Stepwise mutation of a minibinder against uridylate kinase

The target was uridylate kinase from Mycoplasmoides, with the sequence: MHKSNNKIRQRIIIKLSGAGLTKENSQPFSNDFFETIINQLKVLKESYQVGIVIGGGNIIRGNNCQEFNIAEYHGHQLGIIATVVNGYFLKAKLDAHNLKSALLSAISCPSLAVQILSQQTIDKAFEENDFVIFSGGTGNPYFSTDTALALRAVQTKAVAILIGKNGVDGVYTADPKKDKNATFLPTLNYDHAIKNDLKIMDITAFTMCKENNLKIIIFNINAENALLDALNKKGRFTIIENN

The starting minibinder had the sequence: MDEEELVEELLEVDDFDEEDRELYVEIKEVAKEVYEKYKESKDEDKKEKLRKFLRSILILYRNLSLISRLEAKK

Predicted complex (target, then binder):
């Protein structure tokens, strides 16, 4: 087993979906799921500095406004605000487990004690912490959480983006629930995914990843040790990269 | 507690930190518009979806208020 260089660690960015983190009650996060994530983060920090892009879908789903003919801008703004709330509670959970972290926000929330995100504050946050939580999306409506993920990965010079999917091991040639001939794709380049219209993330986010040569790892968030296994090349997952 | 009472509570209460006024105003304005659509709807499936949306907005407001109070005690 290789010893990590404790002075300089490579960086990864993980997407945590708000929709996958909470169940019913008034709490934004399920304790069982979160404890599973925390245990894996404790191991990951030995080898990586970890950025976390947190979503807001467990509180507000952004598409509600369109369904009811309410201006789309409003739904996006509520979703952005929801990510800051989730970010705050995630930081509180990391603090309770003595996981050194910074909480950054793309929007201003003075009374919530969040630091405004910039390239300079990102760099300083990683210099001082094992984890950096990115909330507030891109700070602008009309951009997805996946676009925020791509943007923060570029800003942090991440070696990989990790995206956990609910109930799916990775990317298939077609929906395996509808097409018996669908086959699993353990590797995939950006041009192949675009040519075959494979639905991985919105086209804006995907194009940003392609143009910046980002490596994407798609895995099943529900599998035991899913995050660790994906990084250790164990089990089933899809790697997306140029070439 | 019914949705009308919940929305009226949200719209009439001004106990938020003025530093975050724009965040709370945005939440209130969306809640008001959703509530108006809820009252106008005669489709029970649509009304139920609007009711759930209103509840989500209230949860967002309550969490922001909670966080602000927790930070004020530090």
């Amino acid at each position: 087993m290789h010893k990590s260089n404790n002075k300089i660690r490579q960086r990864i960015i993980i997407k945590l979906s708000g929709a996958g983190l909470t169940k019913e009650n008034s709490q934004p996060f399920s304790n069982d799921f979160f404890e599973t994530i925390i245990n894996q983060l404790k191991v990951l920090k030995e080898s990586y500095q970890v950025g976390i892009v947190i979503g807001g879908g467990n509180i507000i789903r952004g598409n509600n406004c369109q369904e009811f003919n309410i201006a789309e801008y409003h739904g996006h703004q509520l979703g952005i605000i929801a990510t800051v709330v989730n970010g705050y509670f995630l930081k509180a959970k990391l603090d309770a487990h003595n996981l050194k972290s910074a909480l950054l926000s793309a929007i201003s929330c003075p009374s919530l004690a969040v630091q405004i995100l910039s390239q300079q504050t990102i760099d300083k946050a990683f210099e001082e912490n094992d984890f950096v939580i990115f909330s507030g999306g891109t700070g602008n409506p009309y951009f997805s959480t996946d676009t925020a993920l791509a943007l923060r990965a570029v800003q942090t010079k991440a070696v990989a983006i990790l995206i956990g999917k609910n109930g799916v091991d990775g990317v298939y040639t077609a929906d395996p629930k509808k097409d018996k001939n669908a086959t699993f794709l353990p590797t995939l380049n950006y041009d192949h995914a675009i040519k075959n219209d494979l639905k991985i993330m919105d086209i804006t986010a995907f194009t940003m990843c392609k143009e910046n040569n980002l490596k994407i790892i798609i895995f099943n968030i529900n599998a035991e040790n899913a995050l660790l296994d994906a990084l250790n090349k164990k089990g089933r997952f899809t790697i997306i990269e140029n070439n | 507690m019914d949705e009308e009472e919940l929305v009226e509570e949200l719209l009439e209460v001004d106990d938020f930190d003025e530093e975050d006024r724009e965040l709370y105003v945005e939440i209130k304005e969306v809640a008001k518009e959703v509530y108006e659509k809820y009252k106008e709807s005669k489709d029970e499936d649509k009304k139920e979806k609007l009711r759930k949306f209103l509840r989500s907005i209230l949860i967002l407001y309550r969490n922001l208020s909670l966080i602000s109070r927790l930070e004020a005690k530090k």

Every structure and outcome described here was predicted, and none was measured.

In the first step, the binder mutations Ser56Arg/Ile67Val were checked in silico and looked neutral. Both lay in helix 3. Arg56 moved a hydrogen bond from the backbone of target Ile59 to that of target Asn58, while the shorter Val67 lost target Val85 but kept Tyr88, Phe89 and Leu112. The starting design remained the running best.

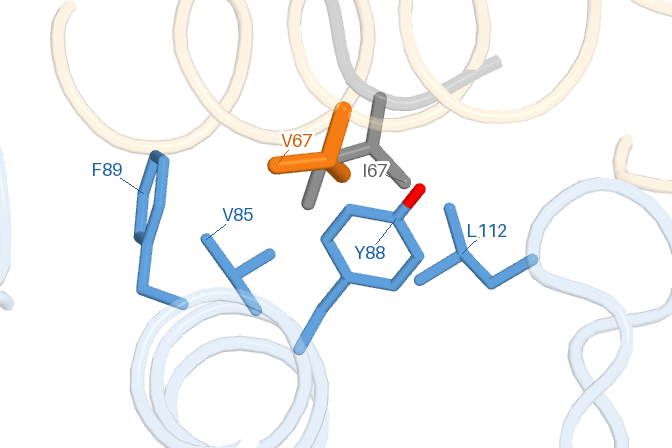
Ile67Val beside target Val85, Tyr88, Phe89 and Leu112, with the old side chain gray, the new one orange and target residues blue. Only one of the repeated predictions is pictured each time, with dashes for its possible hydrogen bonds; the text goes by what most predictions agree on, which may be fewer bonds.

Leu66Phe/Glu71Tyr, according to the prediction, made the binder worse at holding the target. Leu66 had only grazed target Phe89, and Phe66 found no lasting partner. Tyr71 lay against target Tyr88, Ser111, Leu112 and Ala113 but lacked the glutamate's hydrogen bond to Tyr88, a possible reason for the decline. The pair was dropped.

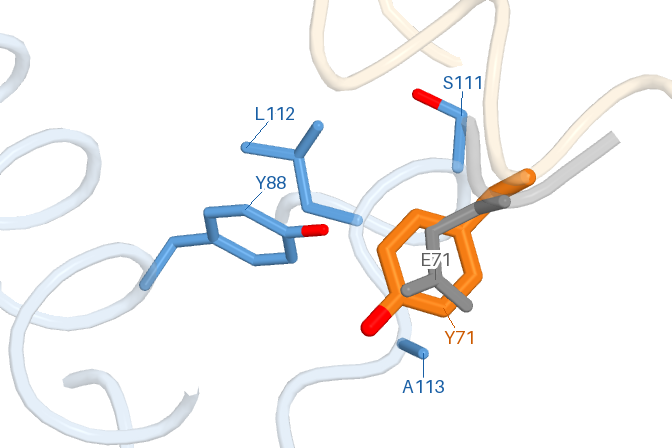
Glu71Tyr with target Tyr88, Ser111, Leu112 and Ala113.

Introducing Phe53Tyr/Leu60Ala was predicted to lower binding sharply. In helix 3, Phe53 had rested against target Ile60, Asn64 and Cys65, and Leu60 against target Ile59, Ile60, Leu78, Ile81 and Ala82. The discarded variant could not be placed reliably, so its contacts were unknown. Adding a hydroxyl or removing most of the leucine could each have disturbed this largely hydrophobic core.

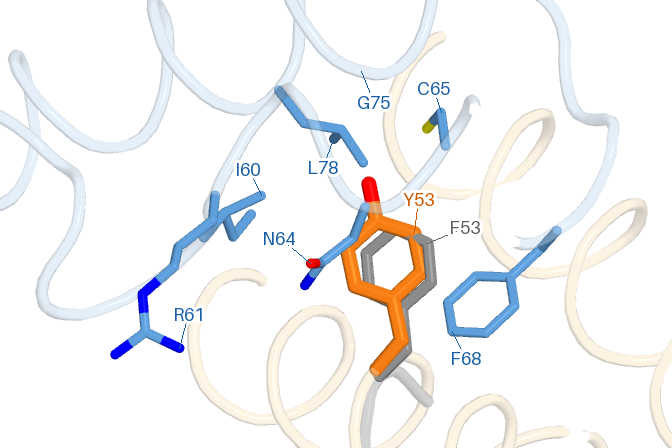
Phe53Tyr among target residues including Ile60, Asn64, Cys65 and Phe68.

The Val34Ala/Ser68Leu variant's modelled grip on the target was tighter than before. In helix 2, Ala34 gave up most of the valine's contact with target Ile70. In helix 3, Ser68 had scarcely reached target Ser111, whereas Leu68 met both Ser111 and Leu112. Binder Glu19 gained a hydrogen bond to that serine as binder Asp17 and Asp20 lost contacts with it. The added nonpolar surface plausibly helped, although neither mutation was tested alone. This variant became the running best.

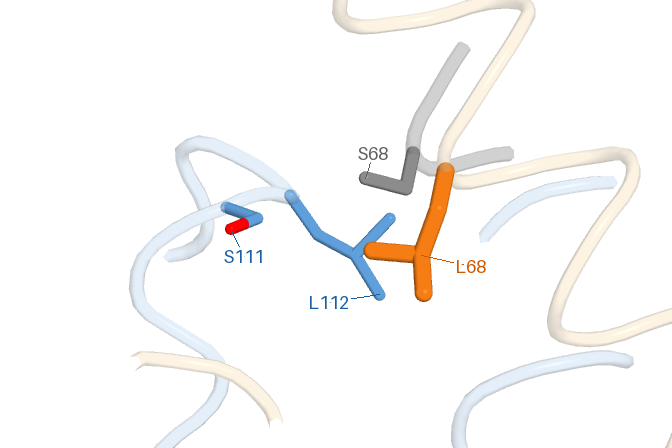
Ser68Leu beside target Ser111 and Leu112.

After Leu23Gln/Asn63Leu, the predicted affinity was lower. Gln23, in helix 2, kept target Ile81, reached Cys109 and hydrogen-bonded to the Ser108 backbone. Leu63, in helix 3, exchanged target Phe89 for Ile59 and Val85. The new contacts may not have repaid the cost of placing a polar amide against isoleucine or of leaving Phe89. Neither mutation was kept.

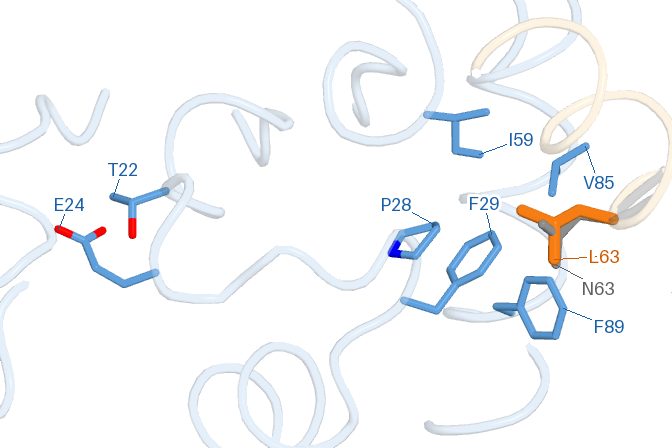
Asn63Leu near target Thr22, Ile59, Val85 and Phe89.

Checked in silico, Val30Thr/Glu33Leu looked like an improvement. In helix 2, Thr30 preserved the valine's contacts with target His74 and Leu78, while Leu33 added His74 to the glutamate's contact with target Ile70. Leucine probably suited these two side chains better than a carboxylate did, though the mutations were not separated. Binder Lys37 lost hydrogen bonds to the backbone of target Phe68 and Asn69, yet the pair joined the running best.

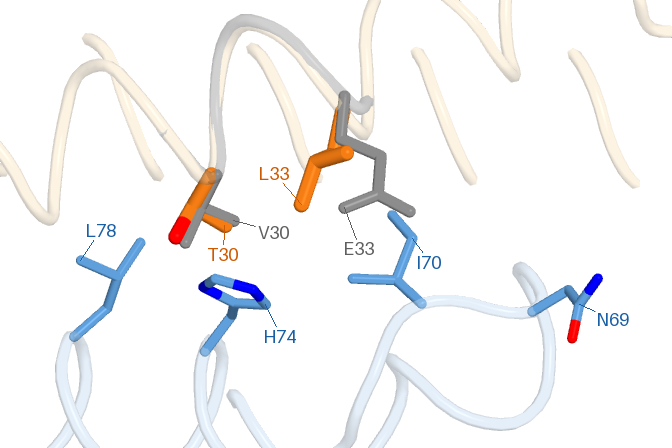
Val30Thr/Glu33Leu with target Asn69, Ile70, His74 and Leu78.

According to the prediction, Ser56Thr/Glu71Arg left the binder far worse at holding the target. Thr56 touched target Ile59 instead of Ile60. Arg71 stayed against target Tyr88 and Leu112 and bonded to the Ser111 backbone, but lost the hydrogen bonds to Tyr88. As with Tyr71, this suggested that proximity to the tyrosine could not replace bonding to it, although threonine may have shared the blame. The running best stood.

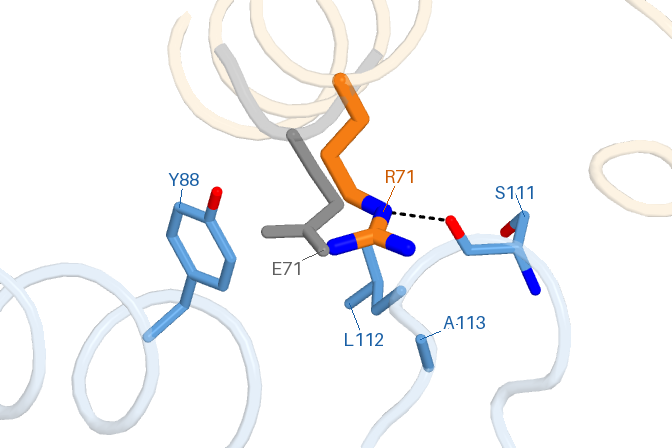
Glu71Arg with target Tyr88, Ser111, Leu112 and Ala113.

Introducing Leu33Lys/Leu60Glu was expected to lower binding. Lys33 retained target Ile70 and His74. Glu60 lost target Ile59 and remained among Leu78, Ile81 and Ala82, forming a hydrogen bond to the Ala82 backbone. That bond probably could not offset stripping water from a charged group in such nonpolar surroundings. Both leucines were retained.

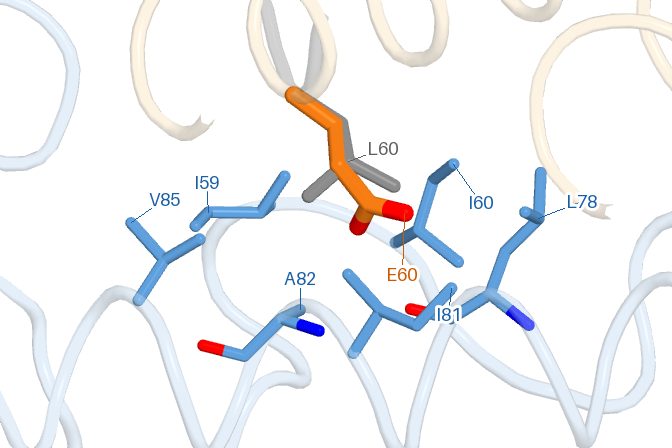
Leu60Glu among target Ile59, Ile60, Leu78, Ile81, Ala82 and Val85.

The Asp17Pro/Lys46Arg variant's computed grip was no tighter or looser than before. Pro17, in a loop, reached target Ser111, where the aspartate had no longer held steady contact. Arg46, in helix 3, kept the lysine's contact with target Phe68 and added hydrogen bonds to the Glu67 and Phe68 backbone. Such bonds may have gained little over those to water, and the pair was not adopted.

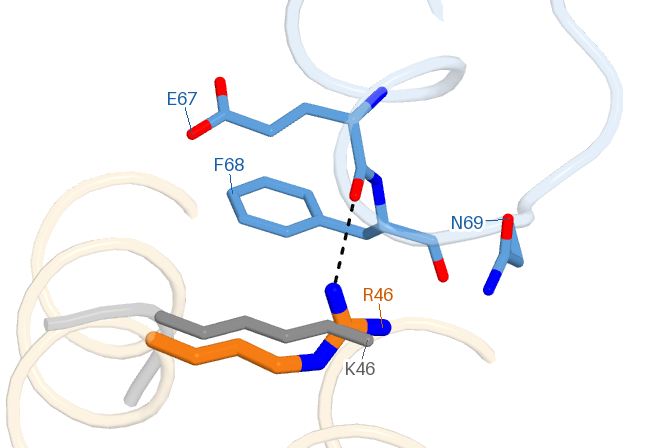
Lys46Arg beside target Glu67, Phe68 and Asn69.

After Asp45Gly/Ile59Arg, the predicted affinity was about the same. Position 45, in helix 3, had no persistent target contact with either residue. Binder Ile59 had leaned on target Glu24, whereas Arg59 touched target Ile59 and bonded to its backbone. One contact seemed simply to replace another, and the running best was unchanged.

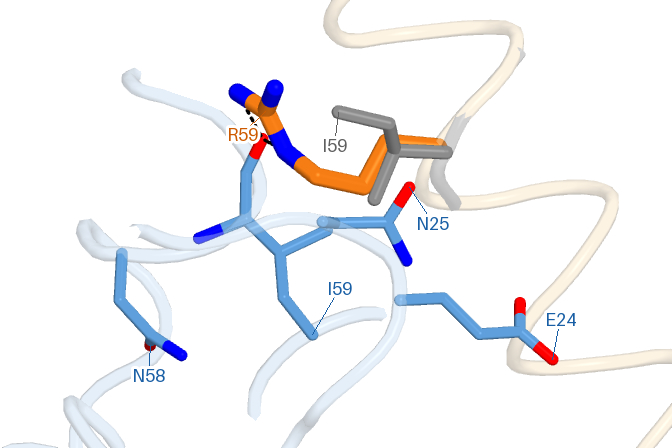
Ile59Arg near target Glu24, Asn25, Asn58 and Ile59.

Ser56Gln/Ile59Arg, when modelled, appeared to make little difference. Gln56 kept the serine's contact with target Ile60 and added a hydrogen bond to the Arg61 backbone. Arg59 again left target Glu24 for Ile59, this time bonding to the Asn58 backbone. Both positions apparently accommodated long polar side chains without profit, and neither mutation was carried forward.

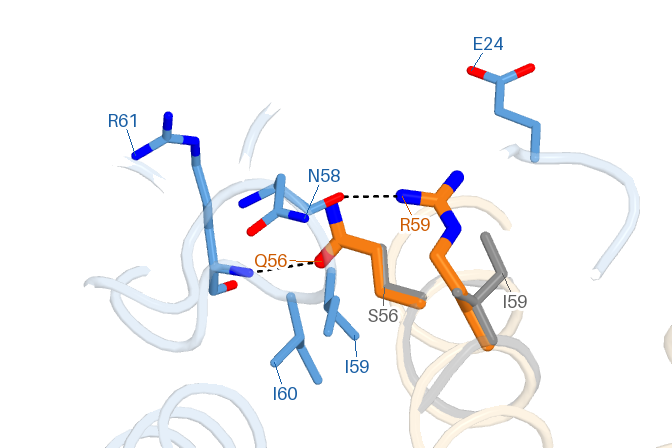
Ser56Gln/Ile59Arg with target Glu24, Asn58, Ile59, Ile60 and Arg61.

The prediction for Ala34Arg/Asn63Asp was a binder much worse at holding the target. Arg34 restored contact with target Ile70 and bonded to Asn64, but binder Lys37 lost target Asn69 and Ile70, and binder Phe53 lost target Cys65. Asp63 kept target Phe89 and lost Thr22. The arginine may have crowded its neighbours, or the new negative charge may have been ill suited to the aromatic ring. The pair was rejected.

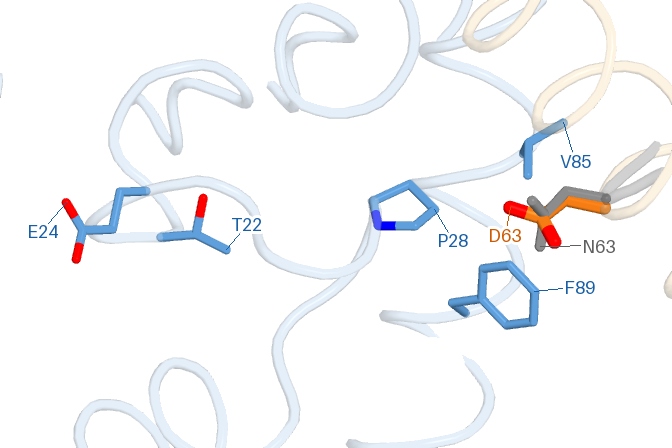
Asn63Asp near target Thr22, Glu24, Val85 and Phe89.

Introducing Leu50Asp/Ser56Ile was predicted to lower binding greatly. Asp50, in helix 3, still touched target Phe68, but presented a charge where leucine had offered a hydrophobic surface. Ile56 added target Ile59 to Ile60, while binder Leu60 lost that same Ile59, as it had with Thr56. Side chains branched at the beta carbon may therefore have competed with Leu60, though the aspartate could also explain the result. Neither mutation was retained.

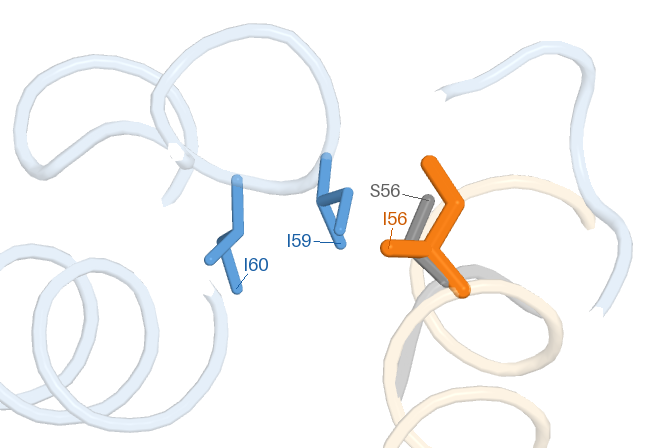
Ser56Ile beside target Ile59 and Ile60.

The Ile27Phe/Arg62Phe variant's predicted grip was looser than before. Phe27, in helix 2, extended the isoleucine's contact from target Leu78 to Ile81, while Phe62, in helix 3, lost target Glu24. Binder Lys37, Leu66 and Glu71 also lost interactions, hinting that the larger ring at position 27 had shifted the fit. The running best stayed in place.

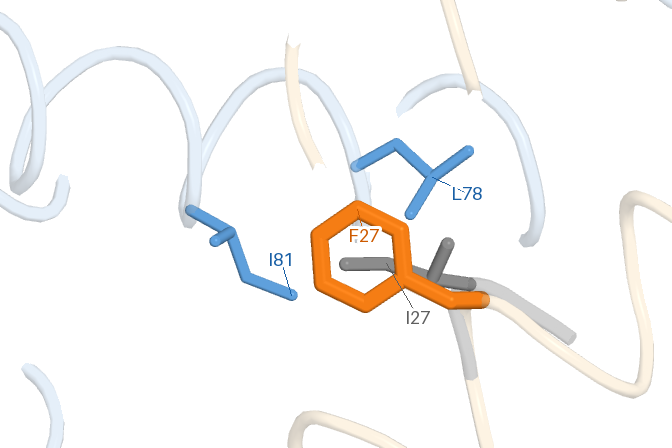
Ile27Phe against target Leu78 and Ile81.

After Arg62Asn/Ile67Ala, the computed affinity was essentially unchanged. Asn62 lost target Glu24, so that contact seemed dispensable and unlikely by itself to explain the preceding decline. Ala67 gave up target Val85 and Leu112 but kept Tyr88 and Phe89. As with Val67, a smaller side chain was tolerated, but the pair was not taken up.

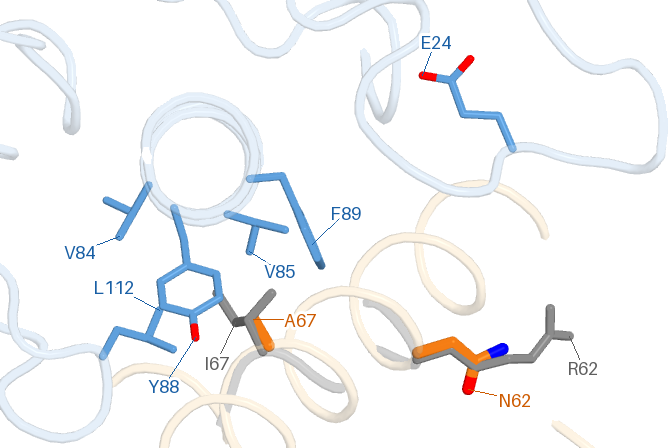
Arg62Asn/Ile67Ala with target Glu24, Val85, Tyr88, Phe89 and Leu112.

The best design overall carried Val30Thr/Glu33Leu/Val34Ala/Ser68Leu. It was predicted to bind better than the starting design, with a confidently modelled interface, and had the sequence: MDEEELVEELLEVDDFDEEDRELYVEIKETAKLAYEKYKESKDEDKKEKLRKFLRSILILYRNLSLILRLEAKK

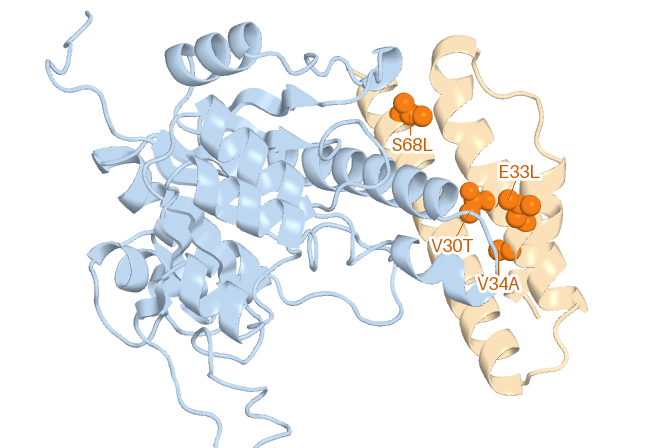
The final complex, with the target pale blue, the binder pale orange and the side chains that differ from the start as orange spheres.

Taken together, the predictions favored a hydrophobic core on helix 3, with binder Leu50 against target Phe68, Phe53 against target Ile60, Cys65 and Phe68, and Leu60 against target Ile59, Leu78, Ile81 and Ala82. On helix 2, they favored binder Leu23 and Ile27 over target Ile81 and Leu78, with compact side chains at 30 and 34. The improved designs extended nonpolar contact through binder Leu33, on target Ile70 and His74, and Leu68, on target Ser111 and Leu112. Among polar residues, the predictions favored keeping binder Asn63 beside target Phe89 and Glu71 hydrogen-bonded to target Tyr88.

Because mutations came in pairs, each preference remained an inference. Binder positions 17, 45, 46, 59, 62 and 67 tolerated some substitution, and extra hydrogen bonds to the target backbone did not suffice for a predicted gain. The predictions favored avoiding charged or polar groups in the core, truncation of Leu60, beta-branching at 56 and bulky side chains at 27 and 34.